Q: The target is a fluoroacetyl-CoA-specific thioesterase-like domain-containing protein from Marinitoga, possibly just one domain of it: MMEVSWGKVKELEGKEFNYSFNVNDEGFLWSEKEDYKNFNLLSTTALLEELFRASTELLEPYIPNHVAVVSSARINHIAPTPYGFKVFMKIKVIYVKENKIKFFAEVYDEMEKIAEAEFKKVIVNRIALKRRTNEKSSKII

The starting design is an 80-residue minibinder: SEESEALFALHIAVKRELDKLLGDDNIRLLMLSLKDGIIVARVESSKGRVSVSVPADEDVSQQALKESIVREVMEEIRRQ

Structure prediction before any mutation:
Amino acid sequence: MMEVSWGKVKELEGKEFNYSFNVNDEGFLWSEKEDYKNFNLLSTTALLEELFRASTELLEPYIPNHVAVVSSARINHIAPTPYGFKVFMKIKVIYVKENKIKFFAEVYDEMEKIAEAEFKKVIVNRIALKRRTNEKSSKII
Amino acid sequence: SEESEALFALHIAVKRELDKLLGDDNIRLLMLSLKDGIIVARVESSKGRVSVSVPADEDVSQQALKESIVREVMEEIRRQ
């Protein structure tokens, strides 16, 4: 019988969290065209996905029966990162306003800063989200 | 801030040590946070997900904190 802890979510405002992962799977690689994989570099889209995953890990304990969906994202991907490298992220909760949360992140590999990003998430009820998308799908045969 | 940079440096040290112990390819993620003098570490690896908490008293060195976090994570993994 768990409810969203809105007060605890609000208390995240201003807090910093650290996250890291290894570039250890082909799914991380730059592949806008097939032959781009030959460069063996971390893709911007994989970096964004890991940022969103980190924010999910942060929020999960406080939002039972809910999900935080990305509503906007901006990223400056400053430097390339080869396959096999470790990636480290400093993530700050910039603000919490009702069910909306803004994050800012600074990202490093083992050698240098590689990115800055900001993104927003909206916390929504799982059932309500599913119902809304089902309603939309039912209007397209 | 000094606290932010110290936590980040600790994260890097913990990540490197855990990768050495578990194998570079076996850790999917590491998250480290500090709240009310308690460091919480979460690890997802090929051997499962674990979460541990370690006190970060002001008289405990960064090296000692790293060692405590790594020890707690490895012990929790073995319990799975």

Where do they meet?

A: The binder's first helix lies across target strands, around target S20, K86, F88, K90 and Y108. Its first strand pairs with the backbone of target N18 and S20, beside a helical stretch carrying target E50, R53, E57 and L58. Each structure is computed, and each verdict on binding comes from a predicted rating of the interface, not a measurement.

Q: Call the best design so far the parent, and let residues be the binder's unless marked as the target's. What does D24P do?

A: D24P is expected to be a weaker binder, so the parent stays. Proline keeps this loop position's backbone hydrogen bond to target N22 but cannot replace aspartate's salt bridge to target K86. L30 also loses its backbone pairing with target S20. New hydrogen bonds nearby apparently do not compensate.

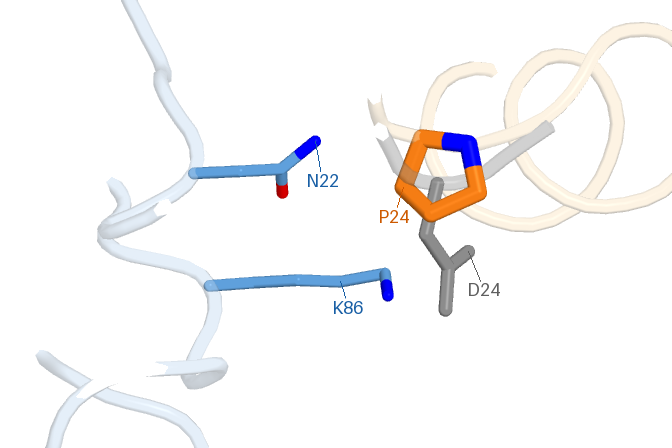
D24P with target N22 and K86, showing the old side chain in gray, the new one in orange and target residues in blue. These views use one predicted model apiece and draw its polar contacts as dashes; the discussion ignores those that don't recur across predictions.

Q: What about L32M, in the first strand?

A: L32M is far more likely to bind, by the model, and becomes the parent. Both residues pair with the backbone of target N18. Elsewhere, R16 gains contact with target K86, and L29 leaves target E57. Flexible, unbranched methionine may fit more easily, but these contacts do not explain so large a gain.

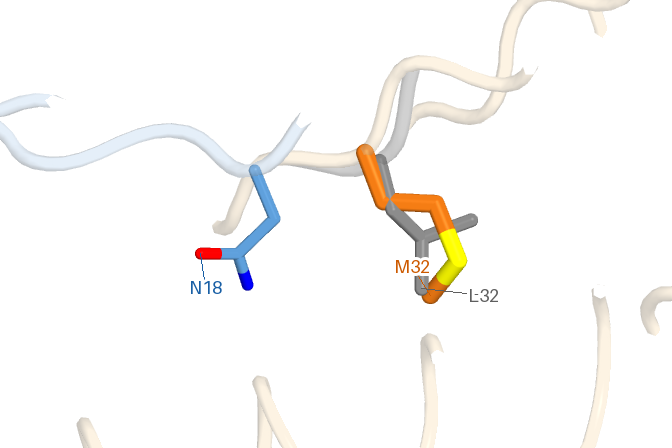
L32M beside target N18.

Q: How does K15F fare on that parent?

A: The model makes K15F less likely to bind. In the first helix, lysine rests against target S20, F21 and F88. Phenylalanine keeps those neighbors and adds target N22 and K86, while H11 loses contact with target F88. A rigid ring may suit this partly polar patch less well, even though it touches more of it.

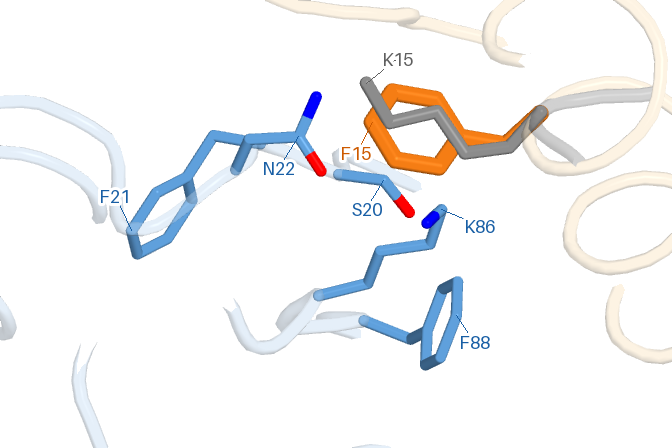
K15F among target S20, F21, N22, K86 and F88.

Q: And an acid there, K15D?

A: K15D is also expected to be a weaker binder. Aspartate forms a salt bridge with target K86 and still touches target F88, but gives up target S20 and F21. D19 also loses its hydrogen bond to target N22. Lysine's reach may be worth more than the new charge pair.

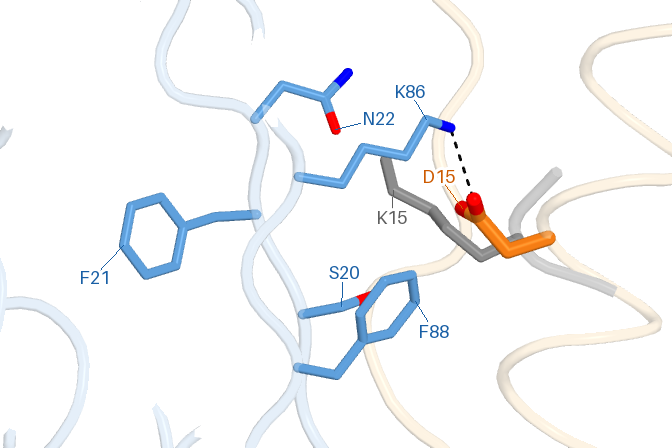
K15D with target S20, F21, N22, K86 and F88.

Q: What happens with L29K, in the first strand?

A: L29K is about as likely to bind as the parent, by the model, and is not carried forward. Either side chain lies against target Y19. Lysine has a long hydrocarbon stem beneath its charge, which can probably stand in for leucine here.

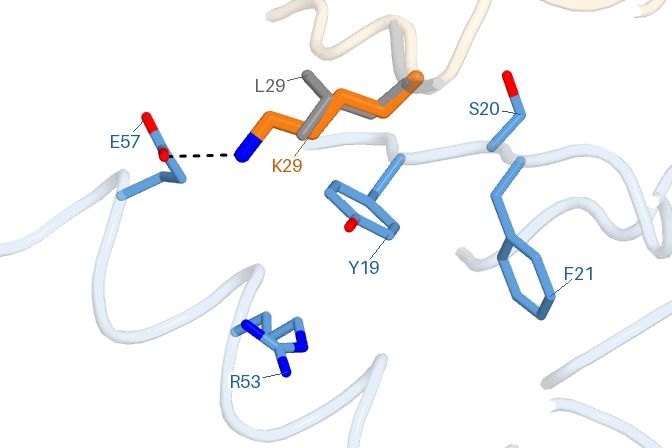
L29K near target Y19, S20, F21, R53 and E57.

Q: And H11L, in the first helix?

A: A much weaker binder is expected from H11L. Histidine sits against target N18, Y19, S20 and F88 and hydrogen-bonds to that serine. Leucine keeps the other neighbors but loses both the bond and the packing at target S20, which suggests that a flat, polar ring is valuable here.

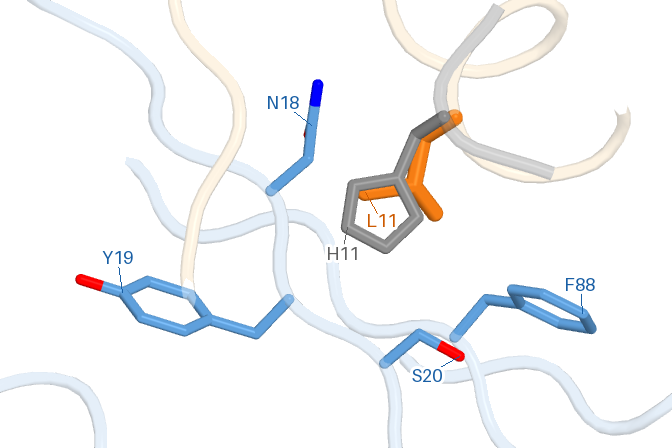
H11L against target N18, Y19, S20 and F88.

Q: What does the neighboring mutation I12F do?

A: I12F is far less likely to bind, by the model. Isoleucine touches target F88; phenylalanine does too, and extends to target E110. Salt bridges from E5 to target K90 and from K35 to target E11 disappear. The larger ring may disturb how the helix sits.

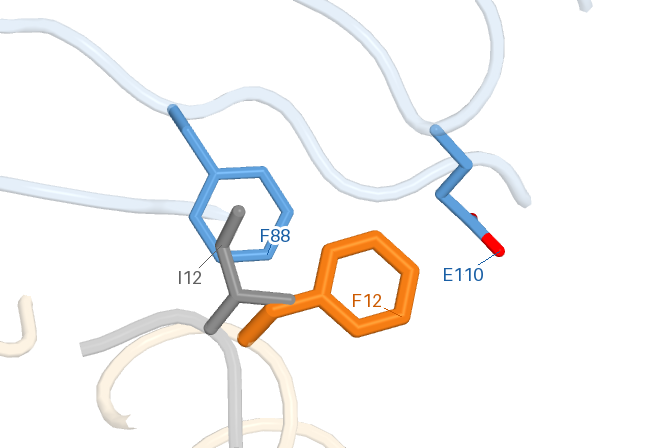
I12F with target F88 and E110.

Q: How about F8D, one helical turn earlier?

A: F8D is expected to be a far weaker binder. The parent's ring nestles against target F88, K90 and Y108. The model cannot place the variant reliably, so its contacts are unknown. A short, charged side chain probably removes a hydrophobic anchor, even with a target lysine nearby to attract it.

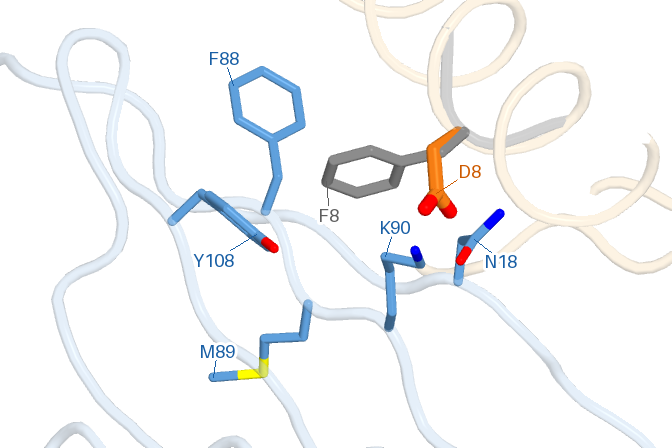
F8D laid onto the parent's pose, with target N18, F88, M89, K90 and Y108.

Q: What about a different ring at position 11, H11F?

A: By the model, H11F is less likely to bind. Phenylalanine preserves histidine's packing against target N18, Y19, S20 and F88, but cannot hydrogen-bond to the serine. The setback is smaller than with leucine, which fits the idea that ring shape and the hydrogen bond each contribute.

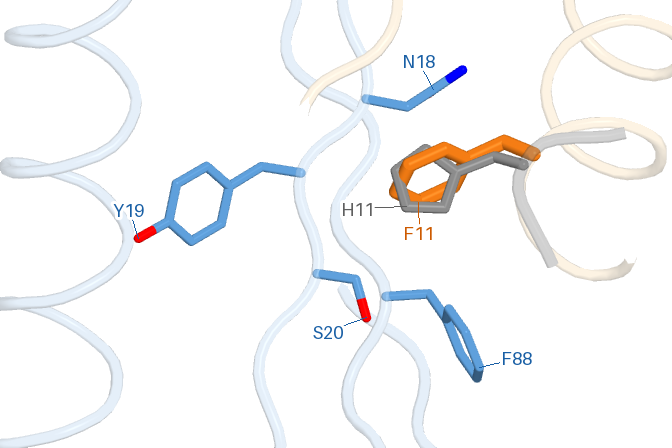
H11F beside target N18, Y19, S20 and F88.

Q: R16D reverses a charge in the same helix. What follows?

A: R16D is expected to be a weaker binder. Arginine lies against target K86, and aspartate turns that contact into a salt bridge. K15 also gains contact with target K86, while K35 loses its salt bridge to target E11. Exposed charge pairs often gain little over contact with water, but the cause here is unclear.

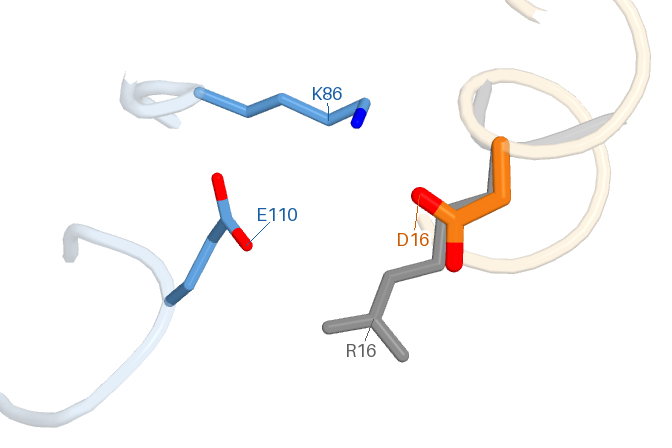
R16D near target K86 and E110.

Q: And E44L, in the second strand?

A: E44L comes out less likely to bind in the model. Glutamate sits close to the like charge of target E57. Leucine removes that pairing and touches the same residue, as L29 now does too. This looks favorable, so the contacts do not account for the result.

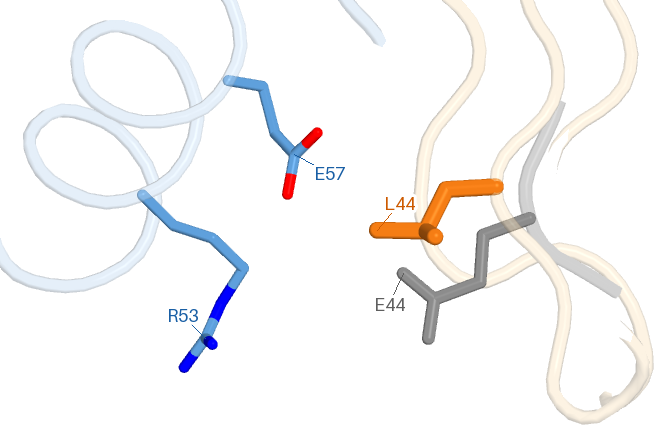
E44L with target R53 and E57.

Q: What does I27S do in the loop before the first strand?

A: The expectation for I27S is a much weaker binder. Isoleucine only grazes target N22 and N24, whereas the serine's backbone hydrogen-bonds to target N22. K15 loses contact with target F21. These changes hardly explain the size of the drop; isoleucine may be supporting the binder's own loop.

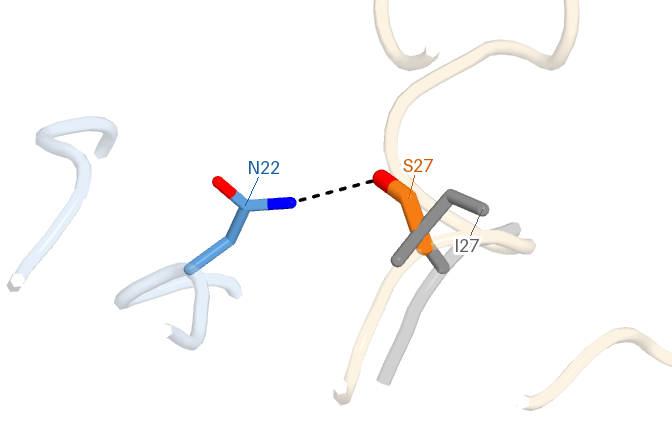
I27S next to target N22.

Q: How does L30M fare, in the first strand?

A: L30M is expected to be a stronger binder, making L30M+L32M the parent. Leucine pairs with the backbone of target S20, whereas methionine lays its side chain against target F17 and E57. The strand pairing shifts by one residue: L29 now pairs with target S20 and M31 with target N18, while M32 meets target F17 and L58. The gain plausibly comes from covering this largely hydrophobic patch while keeping the strands paired.

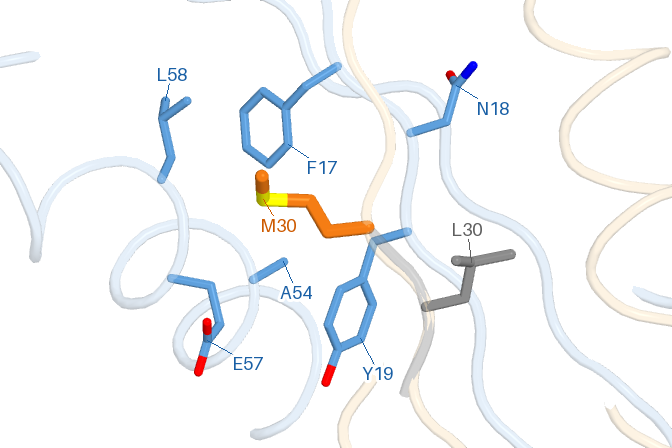
L30M, with the old binder laid onto the new pose, near target F17, N18, Y19, A54, E57 and L58.

Q: What about M31F, between those methionines?

A: M31F is less likely to bind than the new parent, by the model. Methionine pairs with the backbone of target N18; phenylalanine instead rests on target F17 and L58, the patch M32 covers in the parent. Hydrogen bonds from D25 to target N24 and from R28 to target Y19 are lost. The ring may draw the strand out of its favored alignment.

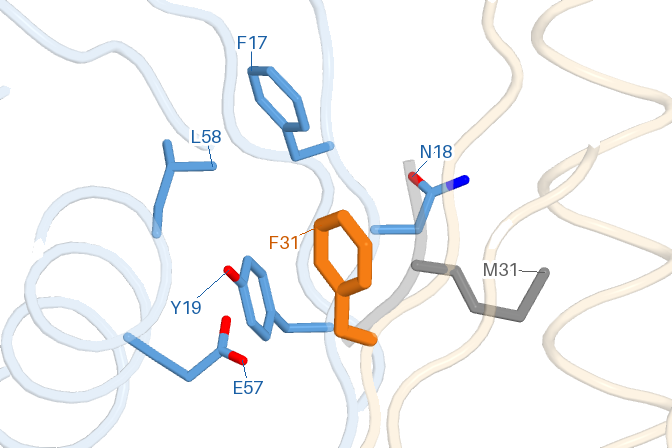
M31F with target F17, N18, Y19, E57 and L58.

Q: What does K15F do on this parent?

A: K15F is again expected to be a weaker binder. The ring keeps lysine's packing partners and adds target N22 and K86, but loses the hydrogen bond to target N22. D25 also lets go of target N24. The same result on two parents suggests that the ring itself is a poorer match.

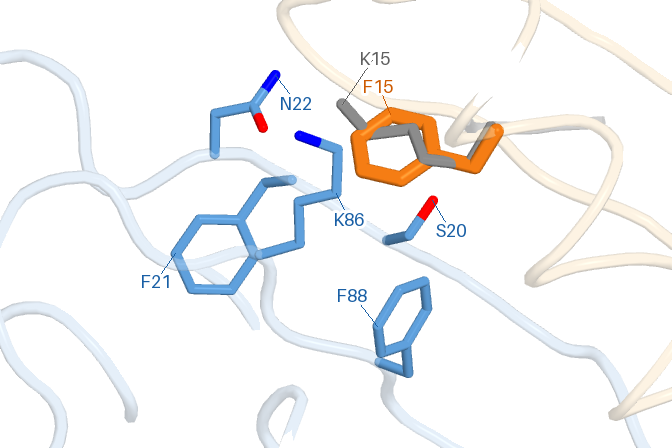
K15F on the L30M+L32M parent, with target S20, F21, N22, K86 and F88.

Q: And M32F?

A: With M32F, binding is far less likely, by the model. Methionine's contacts with target F17 and L58 vanish, and position 32 returns to backbone pairing with target N18. D24 takes over from D25 in bonding to target N24. The strand seems to slip back, perhaps because a rigid ring cannot settle where methionine does.

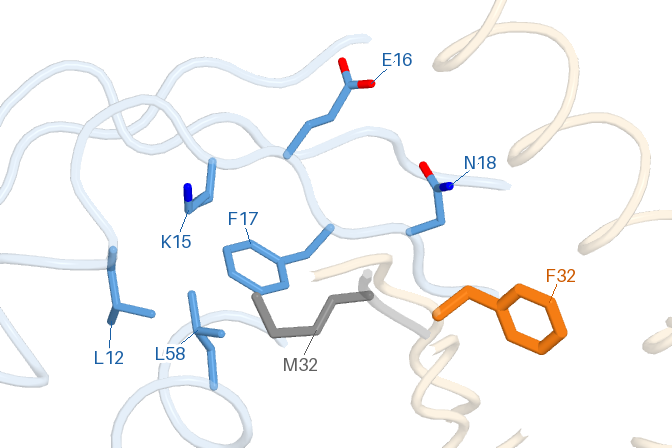
M32F among target L12, K15, E16, F17, N18 and L58.

Q: What about a small side chain at position 15, K15A?

A: A weaker binder is expected from K15A. Lysine lies along target S20, F21 and F88 and hydrogen-bonds to target N22, while alanine scarcely reaches target S20, K86 and F88. Together with the phenylalanine and aspartate variants, this suggests that the position favors length, flexibility and a hydrogen-bond donor at the tip.

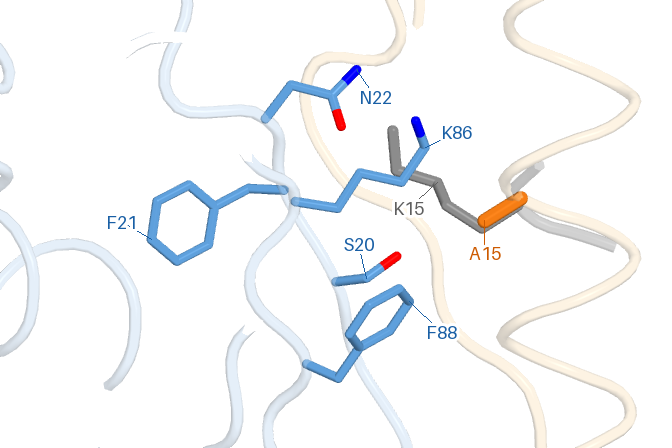
K15A near target S20, F21, N22, K86 and F88.

Q: Which design is best overall?

A: L30M+L32M, which has a confidently predicted interface and is expected to be a far stronger binder than the start. Its sequence is: SEESEALFALHIAVKRELDKLLGDDNIRLMMMSLKDGIIVARVESSKGRVSVSVPADEDVSQQALKESIVREVMEEIRRQ

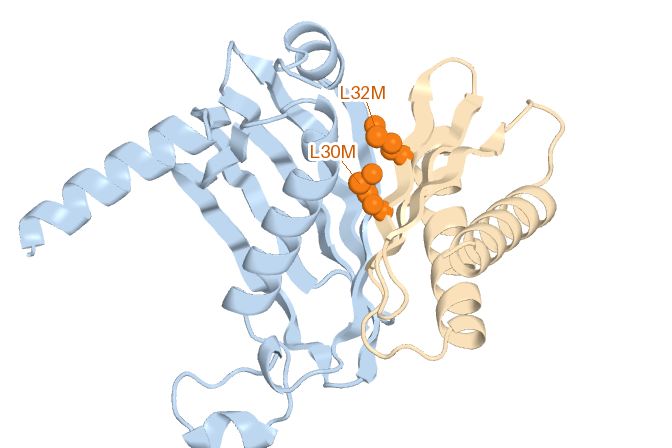
The whole final complex, with the target pale blue, the binder pale orange and the L30M+L32M side chains as orange spheres.

Q: What does this target want from a binder?

A: The predictions favor a helix gathered around target F88, with an aromatic F8, a compact hydrophobic I12, an H11 ring that hydrogen-bonds to target S20, and a long K15 reaching toward target N22. E5 and D19 flank these with salt bridges to target K90 and K86, though no variant tests them directly.

They also favor a strand paired with target N18 and S20, with flexible methionines at 30 and 32 covering target F17, E57 and L58, and M31 supplying backbone pairing between them. Position 29 accepts lysine, at least before the strand shifts.

The predictions argue against phenylalanine at 11, 12, 15, 31 or 32, leucine at 11, short side chains at 15, and aspartate at 8 or 16, even beside a target lysine. They also favor keeping D24, I27 and E44 over the replacements tried: neither sparse contact nor a nearby like charge means that a residue is safe to change.